# Side-chain swaps in a nanobody directed at HypA

A histidine on a helix of the target lies amid the site examined here, between neighbouring helical residues and a stretch of β-strand. The target is the hydrogenase maturation factor HypA from Chrysiogenaceae, and the binder is a nanobody (VHH) of 118 residues. All structures and binding effects are computational estimates that only experiments could confirm.

Target sequence: MHEFSLIQNLLQQCEYHAEQAGSHKVLAIHVSIGMMAGVEPELFKRAYDTFRQQTVCSDAELEIHWQPLELFCLQCASLTSLHEPRYSCQQCGSTSVRVEKGEDILLMRLEME

Starting nanobody: QVQLVEYGGGSVQAGGYLRLSCVASGSISDIDFMGWYRQAPGKERELVASIDPDGIEVYADSVKGRFTISRDNAKNTVYLQMNSLKPEDTAVYYCAASDEDPEEPKYWGQGTQVTVSS

Predicted structure:
Amino acid sequence: MHEFSLIQNLLQQCEYHAEQAGSHKVLAIHVSIGMMAGVEPELFKRAYDTFRQQTVCSDAELEIHWQPLELFCLQCASLTSLHEPRYSCQQCGSTSVRVEKGEDILLMRLEME
Amino acid sequence: QVQLVEYGGGSVQAGGYLRLSCVASGSISDIDFMGWYRQAPGKERELVASIDPDGIEVYADSVKGRFTISRDNAKNTVYLQMNSLKPEDTAVYYCAASDEDPEEPKYWGQGTQVTVSS
């Protein structure tokens, strides 16, 4: 399952950072999930609840921050934020755009005991 | 060989704010994470906040919502914005950095005193 692999990777990152901090307990995990990342929200949450057991994150609250699509226009240099998969500049209509945000899953912040 | 220098410590009243900065120099390509630790009299040194190369921030629960770590890679500088300061935040604050190994920080600054009065 795609979400299972993402959660295992997330928990591995949490373990790494807990070790660096000298902590054995994570209290909160802040994750940015791009709206175009291909992730089912409910499945992601269920996978987290399943795999967090017996890890440093067993008691950690998962806070998901949804990230809209953000496009940089290569024609007019404007930045566009969209809640739909439209890959065009909303200022000038160009399809010469670079995706800045909205397609990735990123660990943002951890809070630890 | 990495050198860390802290700036910005001092004395403030409770509810006040301070901003610490830590400038890294030398063999800085070896640095993995940078962060802030603190040690109050009679207590063990504890993590306050750290930030890794990908920008992932780690905070002690005791400072969440009040302190913010940030990094300026162009200046090899890490900052700690400390808001809503409390007397229990009184400590010597140390900048620390580690290499690629996830063990304890390898490099330490000399420390800067932060004192918060009631």

Numbering is sequential along each chain and follows no antibody scheme. In the starting model, the histidine, target H17, meets binder D52, I56 and V58, all in CDR2, the second of the three binding loops. Binder E57, Y59 and D61 form backbone hydrogen bonds along the target strand from M108 to M112, and binder K64 makes a salt bridge with target E111. CDR1 and CDR3 reach the helix at target Y16 and Q20. Every swap is made in the binder, and each candidate is compared with the parent sequence, the best design up to that point.

1. D52S makes the modelled interface deteriorate sharply. In the parent, this CDR2 aspartate lies against target H17 and hydrogen-bonds to it, whereas the serine candidate has no reliable bound arrangement. Serine is shorter and uncharged, so it probably cannot replace the carboxylate as a partner for the histidine ring. The parent sequence is kept.

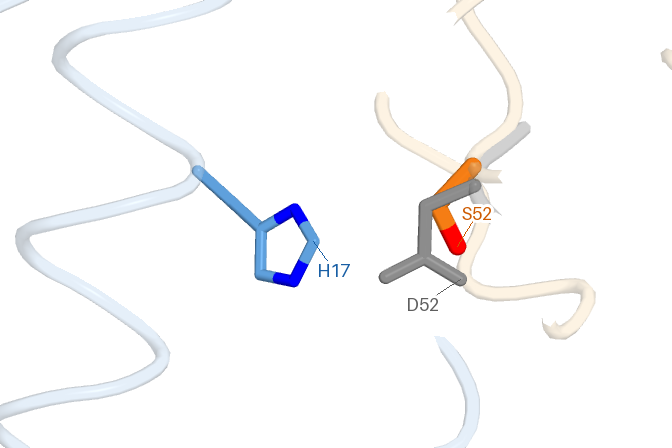
D52S beside target H17, with the old side chain in gray, the new one in orange and target residues in blue. Here and below, any dashes link polar atoms that lie close in one sampled model; some don't hold up in repeat predictions, and the text doesn't count them.

2. D32Y/I56W is expected to hurt severely and is not retained. Binder D32 in CDR1 hydrogen-bonds to target Y16, and I56 in CDR2 rests on target H17 and L107. With both replaced by aromatics, the nanobody cannot be placed with confidence. Loss of the aspartate's hydrogen bond or crowding by tryptophan could be responsible, and the pair does not distinguish them.

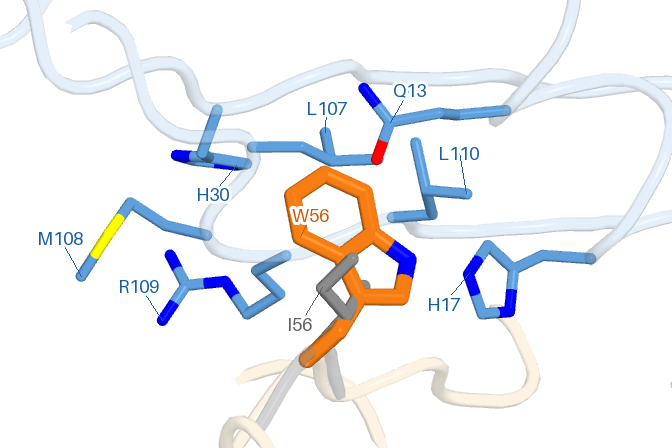
I56W laid onto the earlier design's pose, near target H17 and L107 to L110.

3. With Y59K, the modelled interface deteriorates greatly. The CDR2 tyrosine lies against target R109 while its backbone bonds to target L110 and M112. Lysine could in principle keep those backbone bonds, yet no dependable complex emerges. It removes a flat ring suited to lying against arginine and brings a like charge close by, either of which may matter. Y59 stays.

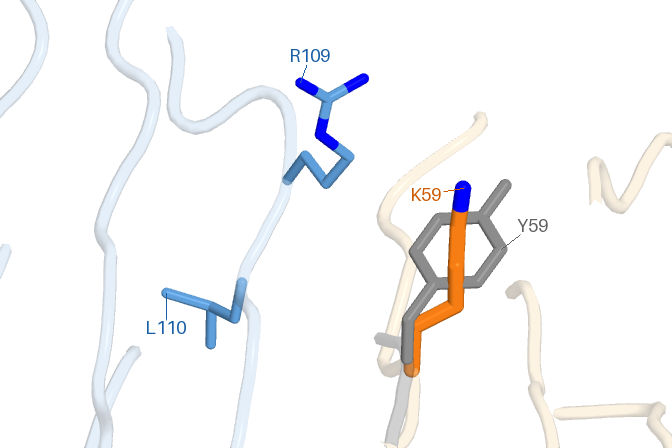
Y59K laid onto the earlier design's pose, beside target R109 and L110.

4. I56V is expected to help. Valine is smaller by a methylene group but keeps the contacts with target H17 and L107, and the neighbouring binder E57 now settles against target R109. A more compact side chain plausibly lets CDR2 sit more comfortably against the strand. This candidate becomes the parent sequence.

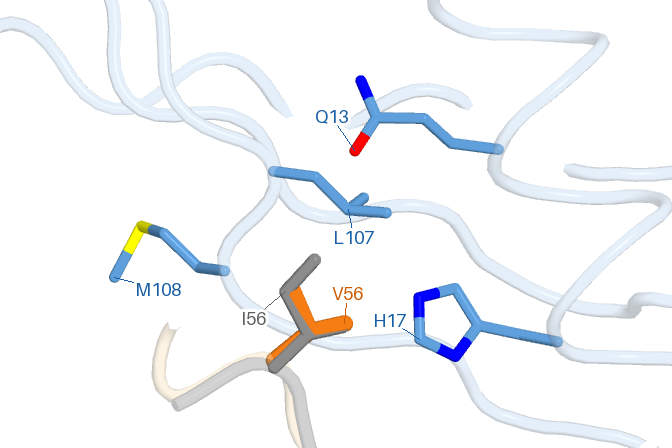
I56V with target Q13, H17, L107 and M108.

5. For F33I/V56Y, the modelled interface deteriorates badly. Binder F33 in CDR1 covers target Y16, H17 and Q20, and V56 contacts target H17 and L107. The candidate yields no trustworthy placement, so its contacts cannot be read. Tyrosine may be too bulky at position 56, but this result alone cannot divide the loss between the swaps. The parent stands.

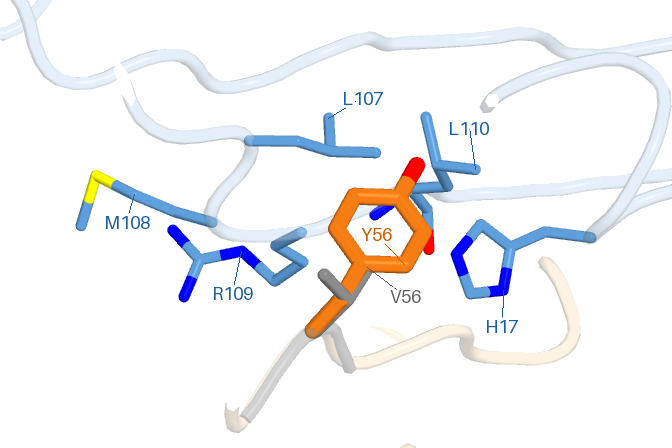
V56Y laid onto the earlier design's pose, near target H17 and L107 to L110.

6. E100F leaves the modelled interface essentially unchanged. The CDR3 glutamate only grazes target Y16 and Q20, and phenylalanine merely brushes Y16. Elsewhere, binder S98 gains a hydrogen bond to target Q20 while binder P102 stops resting on it. The ring seems to find little surface to cover, and the swap is not adopted.

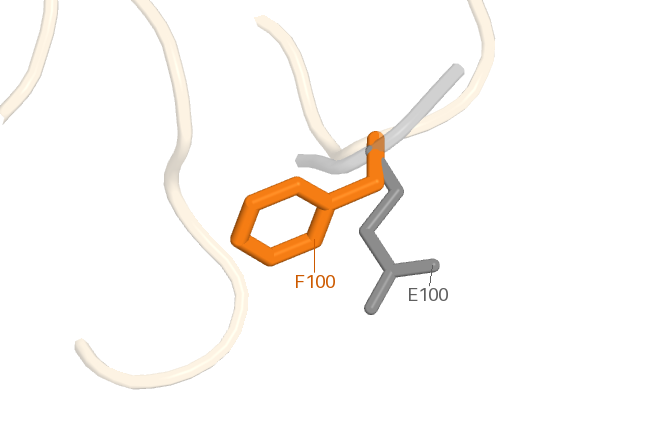
E100F, with no target residue close enough to be drawn.

7. V56D/V58L is expected to hurt considerably. Both CDR2 valines contact target H17, with V56 also reaching target L107 and V58 reaching L110 and M112. No credible complex is obtained after the swaps. Aspartate puts a charge against a partly nonpolar surface, and leucine needs more room than valine, so either could disturb the fit. Both valines remain.

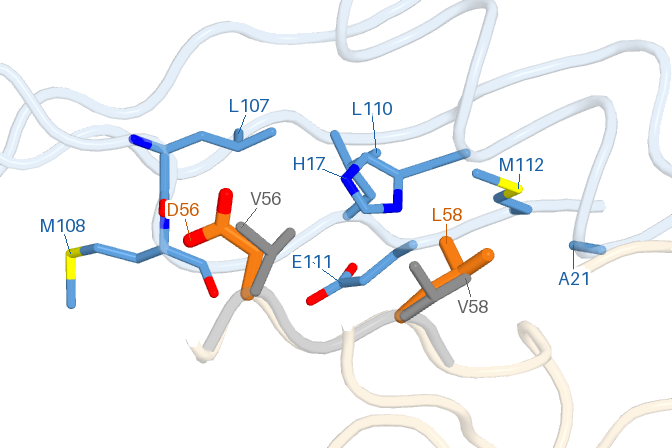
V56D/V58L laid onto the earlier design's pose, near target H17, L107, L110 and M112.

8. P102G is expected neither to help nor to hurt. The CDR3 proline lies on target Y16 and Q20 and shares a backbone hydrogen bond with Q20. Glycine gives up the side-chain contacts but still bonds to Q20 through its backbone, which suggests that the proline ring contributes little. The parent sequence is unchanged.

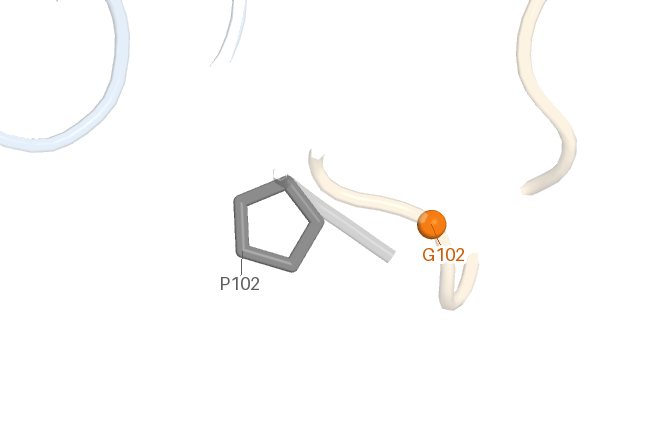
P102G with the old binder laid onto the new pose and no target residue near enough to be drawn.

9. After E100Y, the modelled interface is about the same. The glutamate's glancing contacts with target Y16 and Q20 give way to a tyrosine with no consistent partner, and binder P102 again ceases to rest on Q20. As with phenylalanine, position 100 appears too peripheral to benefit from an aromatic ring. The swap is set aside.

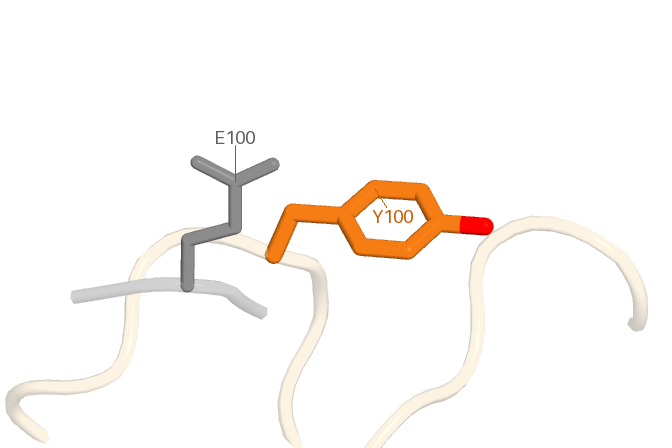
E100Y, with no target residue within drawing range.

10. The modelled interface deteriorates steeply with D52Q. Glutamine still lies against target H17, but the hydrogen bond made by aspartate is gone. Together with the serine result, this suggests that polarity alone is insufficient and that the charge or precise reach of aspartate suits the histidine. D52 is kept.

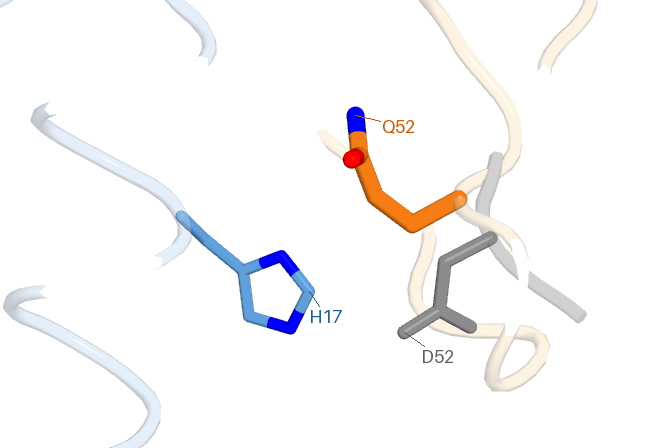
D52Q beside target H17.

11. P102Y has no appreciable effect on the modelled interface. Tyrosine only skims target Q20, lacking both the proline's contact with target Y16 and its backbone bond to Q20. Since the smallest residue and a large one fare alike here, this part of CDR3 probably carries little of the interaction. The parent retains proline.

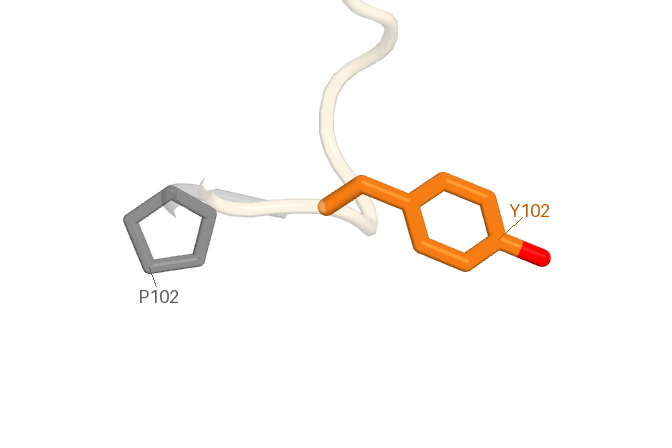
P102Y with the old binder laid onto the new pose and no target residue close enough to be drawn.

12. V56L is expected to hurt substantially. Leucine keeps the contacts with target H17 and L107 and extends to M108 and R109. However, binder D52 no longer lies against H17, binder E57 loses its contact with R109, and binder P102 comes off target Q20. The longer side chain seems to gain its own contacts by displacing those of other residues, so valine stays.

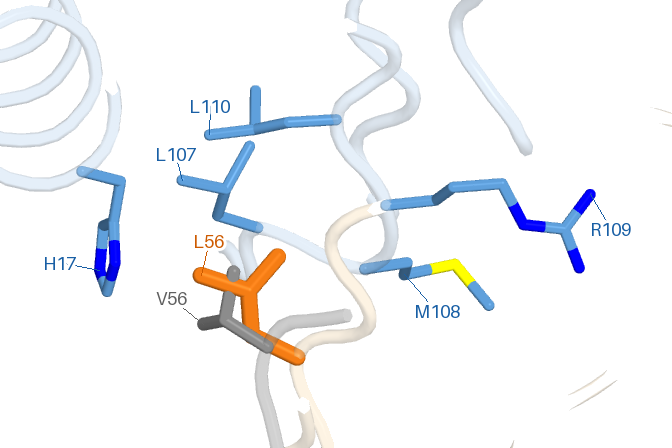
V56L with target H17 and L107 to L110.

13. V58R causes a large deterioration of the modelled interface. Valine sits against target H17, L110 and M112, where helix and strand meet, and the arginine candidate has no convincing bound position. A long, charged side chain is probably hard to accommodate on this largely nonpolar patch. The swap is discarded.

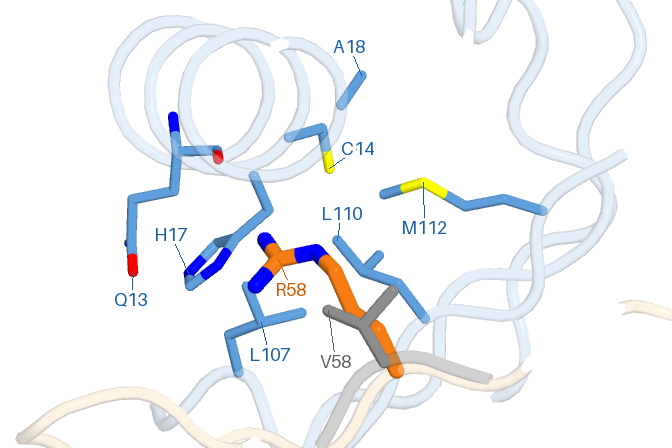
V58R laid onto the earlier design's pose, among target residues including C14, H17, L110 and M112.

14. E57K is expected to hurt markedly, and the parent is kept. The CDR2 glutamate bonds through its backbone to target M108 and L110, and its side chain lies against target R109. With lysine, the position of the nanobody becomes uncertain. Reversing the charge beside an arginine is a likely cause, indicating that side chains matter even where the hydrogen bonds come from the backbone.

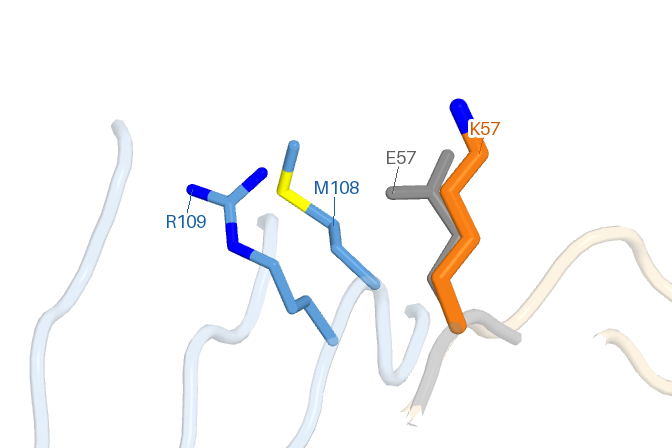
E57K laid onto the earlier design's pose, beside target M108 and R109.

15. Under Y59P, the modelled interface deteriorates drastically and no reliable complex is found. Like lysine, proline removes the ring that lies against target R109. It also lacks an amide hydrogen and restricts the backbone, which probably disrupts the pairing with target L110 and M112. Tyrosine is retained.

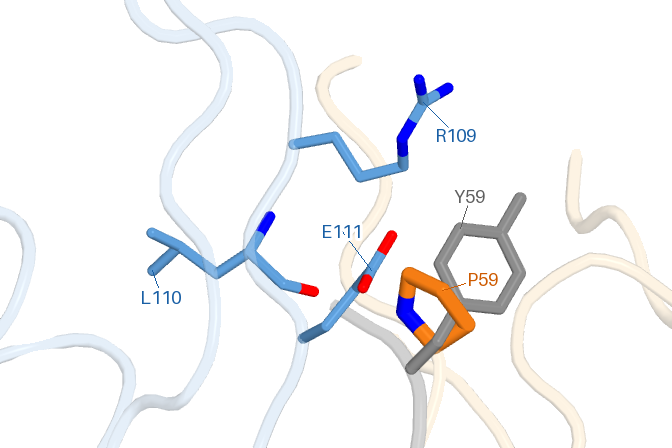
Y59P laid onto the earlier design's pose, beside target R109, L110 and E111.

16. With F33I alone, the modelled interface improves. Isoleucine contacts target Y16, H17 and Q20, as phenylalanine does, and new hydrogen bonds form around Q20. Binder Y37 in the framework bonds to its backbone, and binder S98 and the backbone of P102 also bond to it, although P102 no longer rests on it. The smaller side chain may let these groups approach the helix. The result also points to V56Y as the likely source of the loss in candidate 5. F33I joins I56V in the parent sequence.

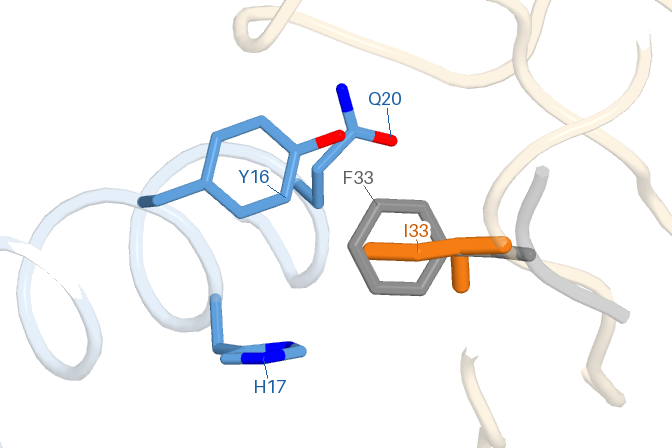
F33I with target Y16, H17 and Q20.

17. S98K/P105A, both in CDR3, is expected to help. Lysine gives up the serine's hydrogen bond and only brushes target Q20, while alanine loses the proline's faint contact with it. Binder K106 gains a hydrogen bond to the Q20 backbone, but backbone bonds from binder D101 and P102 to Q20 are lost, as is the contact of P102 with target Y16. The loop appears to rearrange, yet these contacts do not readily explain the gain, and neither swap can be credited alone. Both enter the parent sequence.

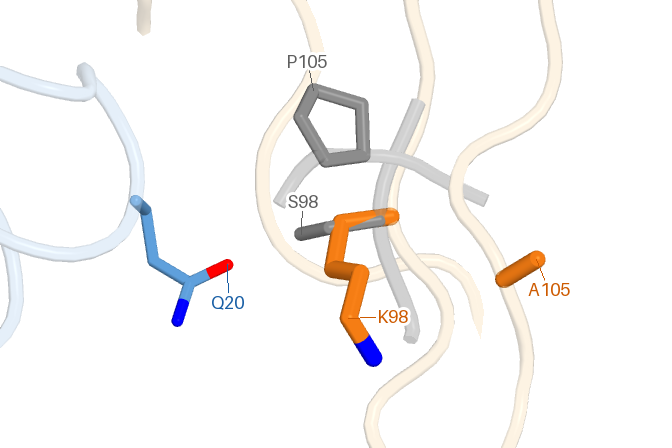
S98K/P105A near target Q20.

18. G55I/V58T makes the modelled interface deteriorate strongly. At position 55 in CDR2, isoleucine only grazes target M108, as glycine does. Threonine at 58 keeps the contacts with target L110 and M112 but loses H17. Its hydroxyl may suit this patch poorly, or replacing glycine may strain the loop, and the pair leaves both explanations open. The parent sequence is kept.

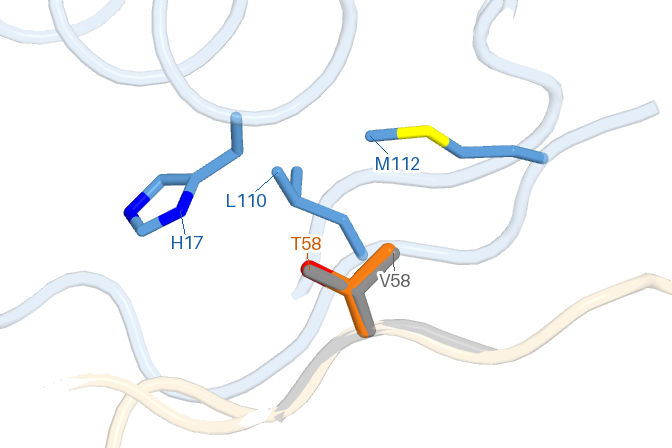
V58T with target H17, L110 and M112.

The best design overall is candidate 17, which carries F33I/I56V/S98K/P105A. Its modelled interface is much improved over the start and is predicted with confidence.

Final nanobody: QVQLVEYGGGSVQAGGYLRLSCVASGSISDIDIMGWYRQAPGKERELVASIDPDGVEVYADSVKGRFTISRDNAKNTVYLQMNSLKPEDTAVYYCAAKDEDPEEAKYWGQGTQVTVSS

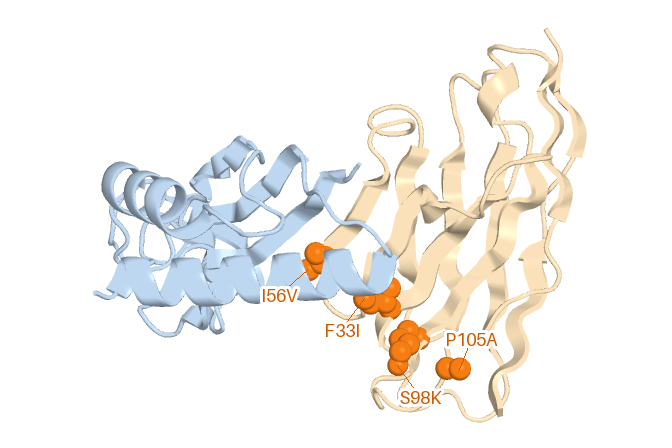
The whole final complex, with the target in pale blue, the binder in pale orange and the side chains that differ from the start as orange spheres.

For this target, the predictions favor a binder whose CDR2 pairs with the strand from M108 to M112 while fitting closely around H17. They favor aspartate at binder position 52 to hydrogen-bond with the histidine, and compact, nonpolar valines at 56 and 58 against target H17, L107, L110 and M112. Binder E57 and Y59 supply the backbone pairing, with acidic and aromatic side chains suited to target R109. Framework contacts persist from the start without having been varied: binder L47 on target A21, D61 on target L27 and the M112 backbone, and K64 with target E111. The like charges of binder D61 and target E111 remain close together.

On the helix, the predictions favor isoleucine over phenylalanine at binder position 33, against target Y16 and Q20. In the final model, binder D32 hydrogen-bonds to Y16, and binder Y37 and K106 bond to the Q20 backbone. K98 and A105 are supported only as a pair, and the swaps tried at 100 and 102 make little difference. The changes to avoid, according to the predictions, are serine or glutamine at 52, a longer or bulkier side chain at 56, positive charge at 57 to 59, and proline in the pairing strand.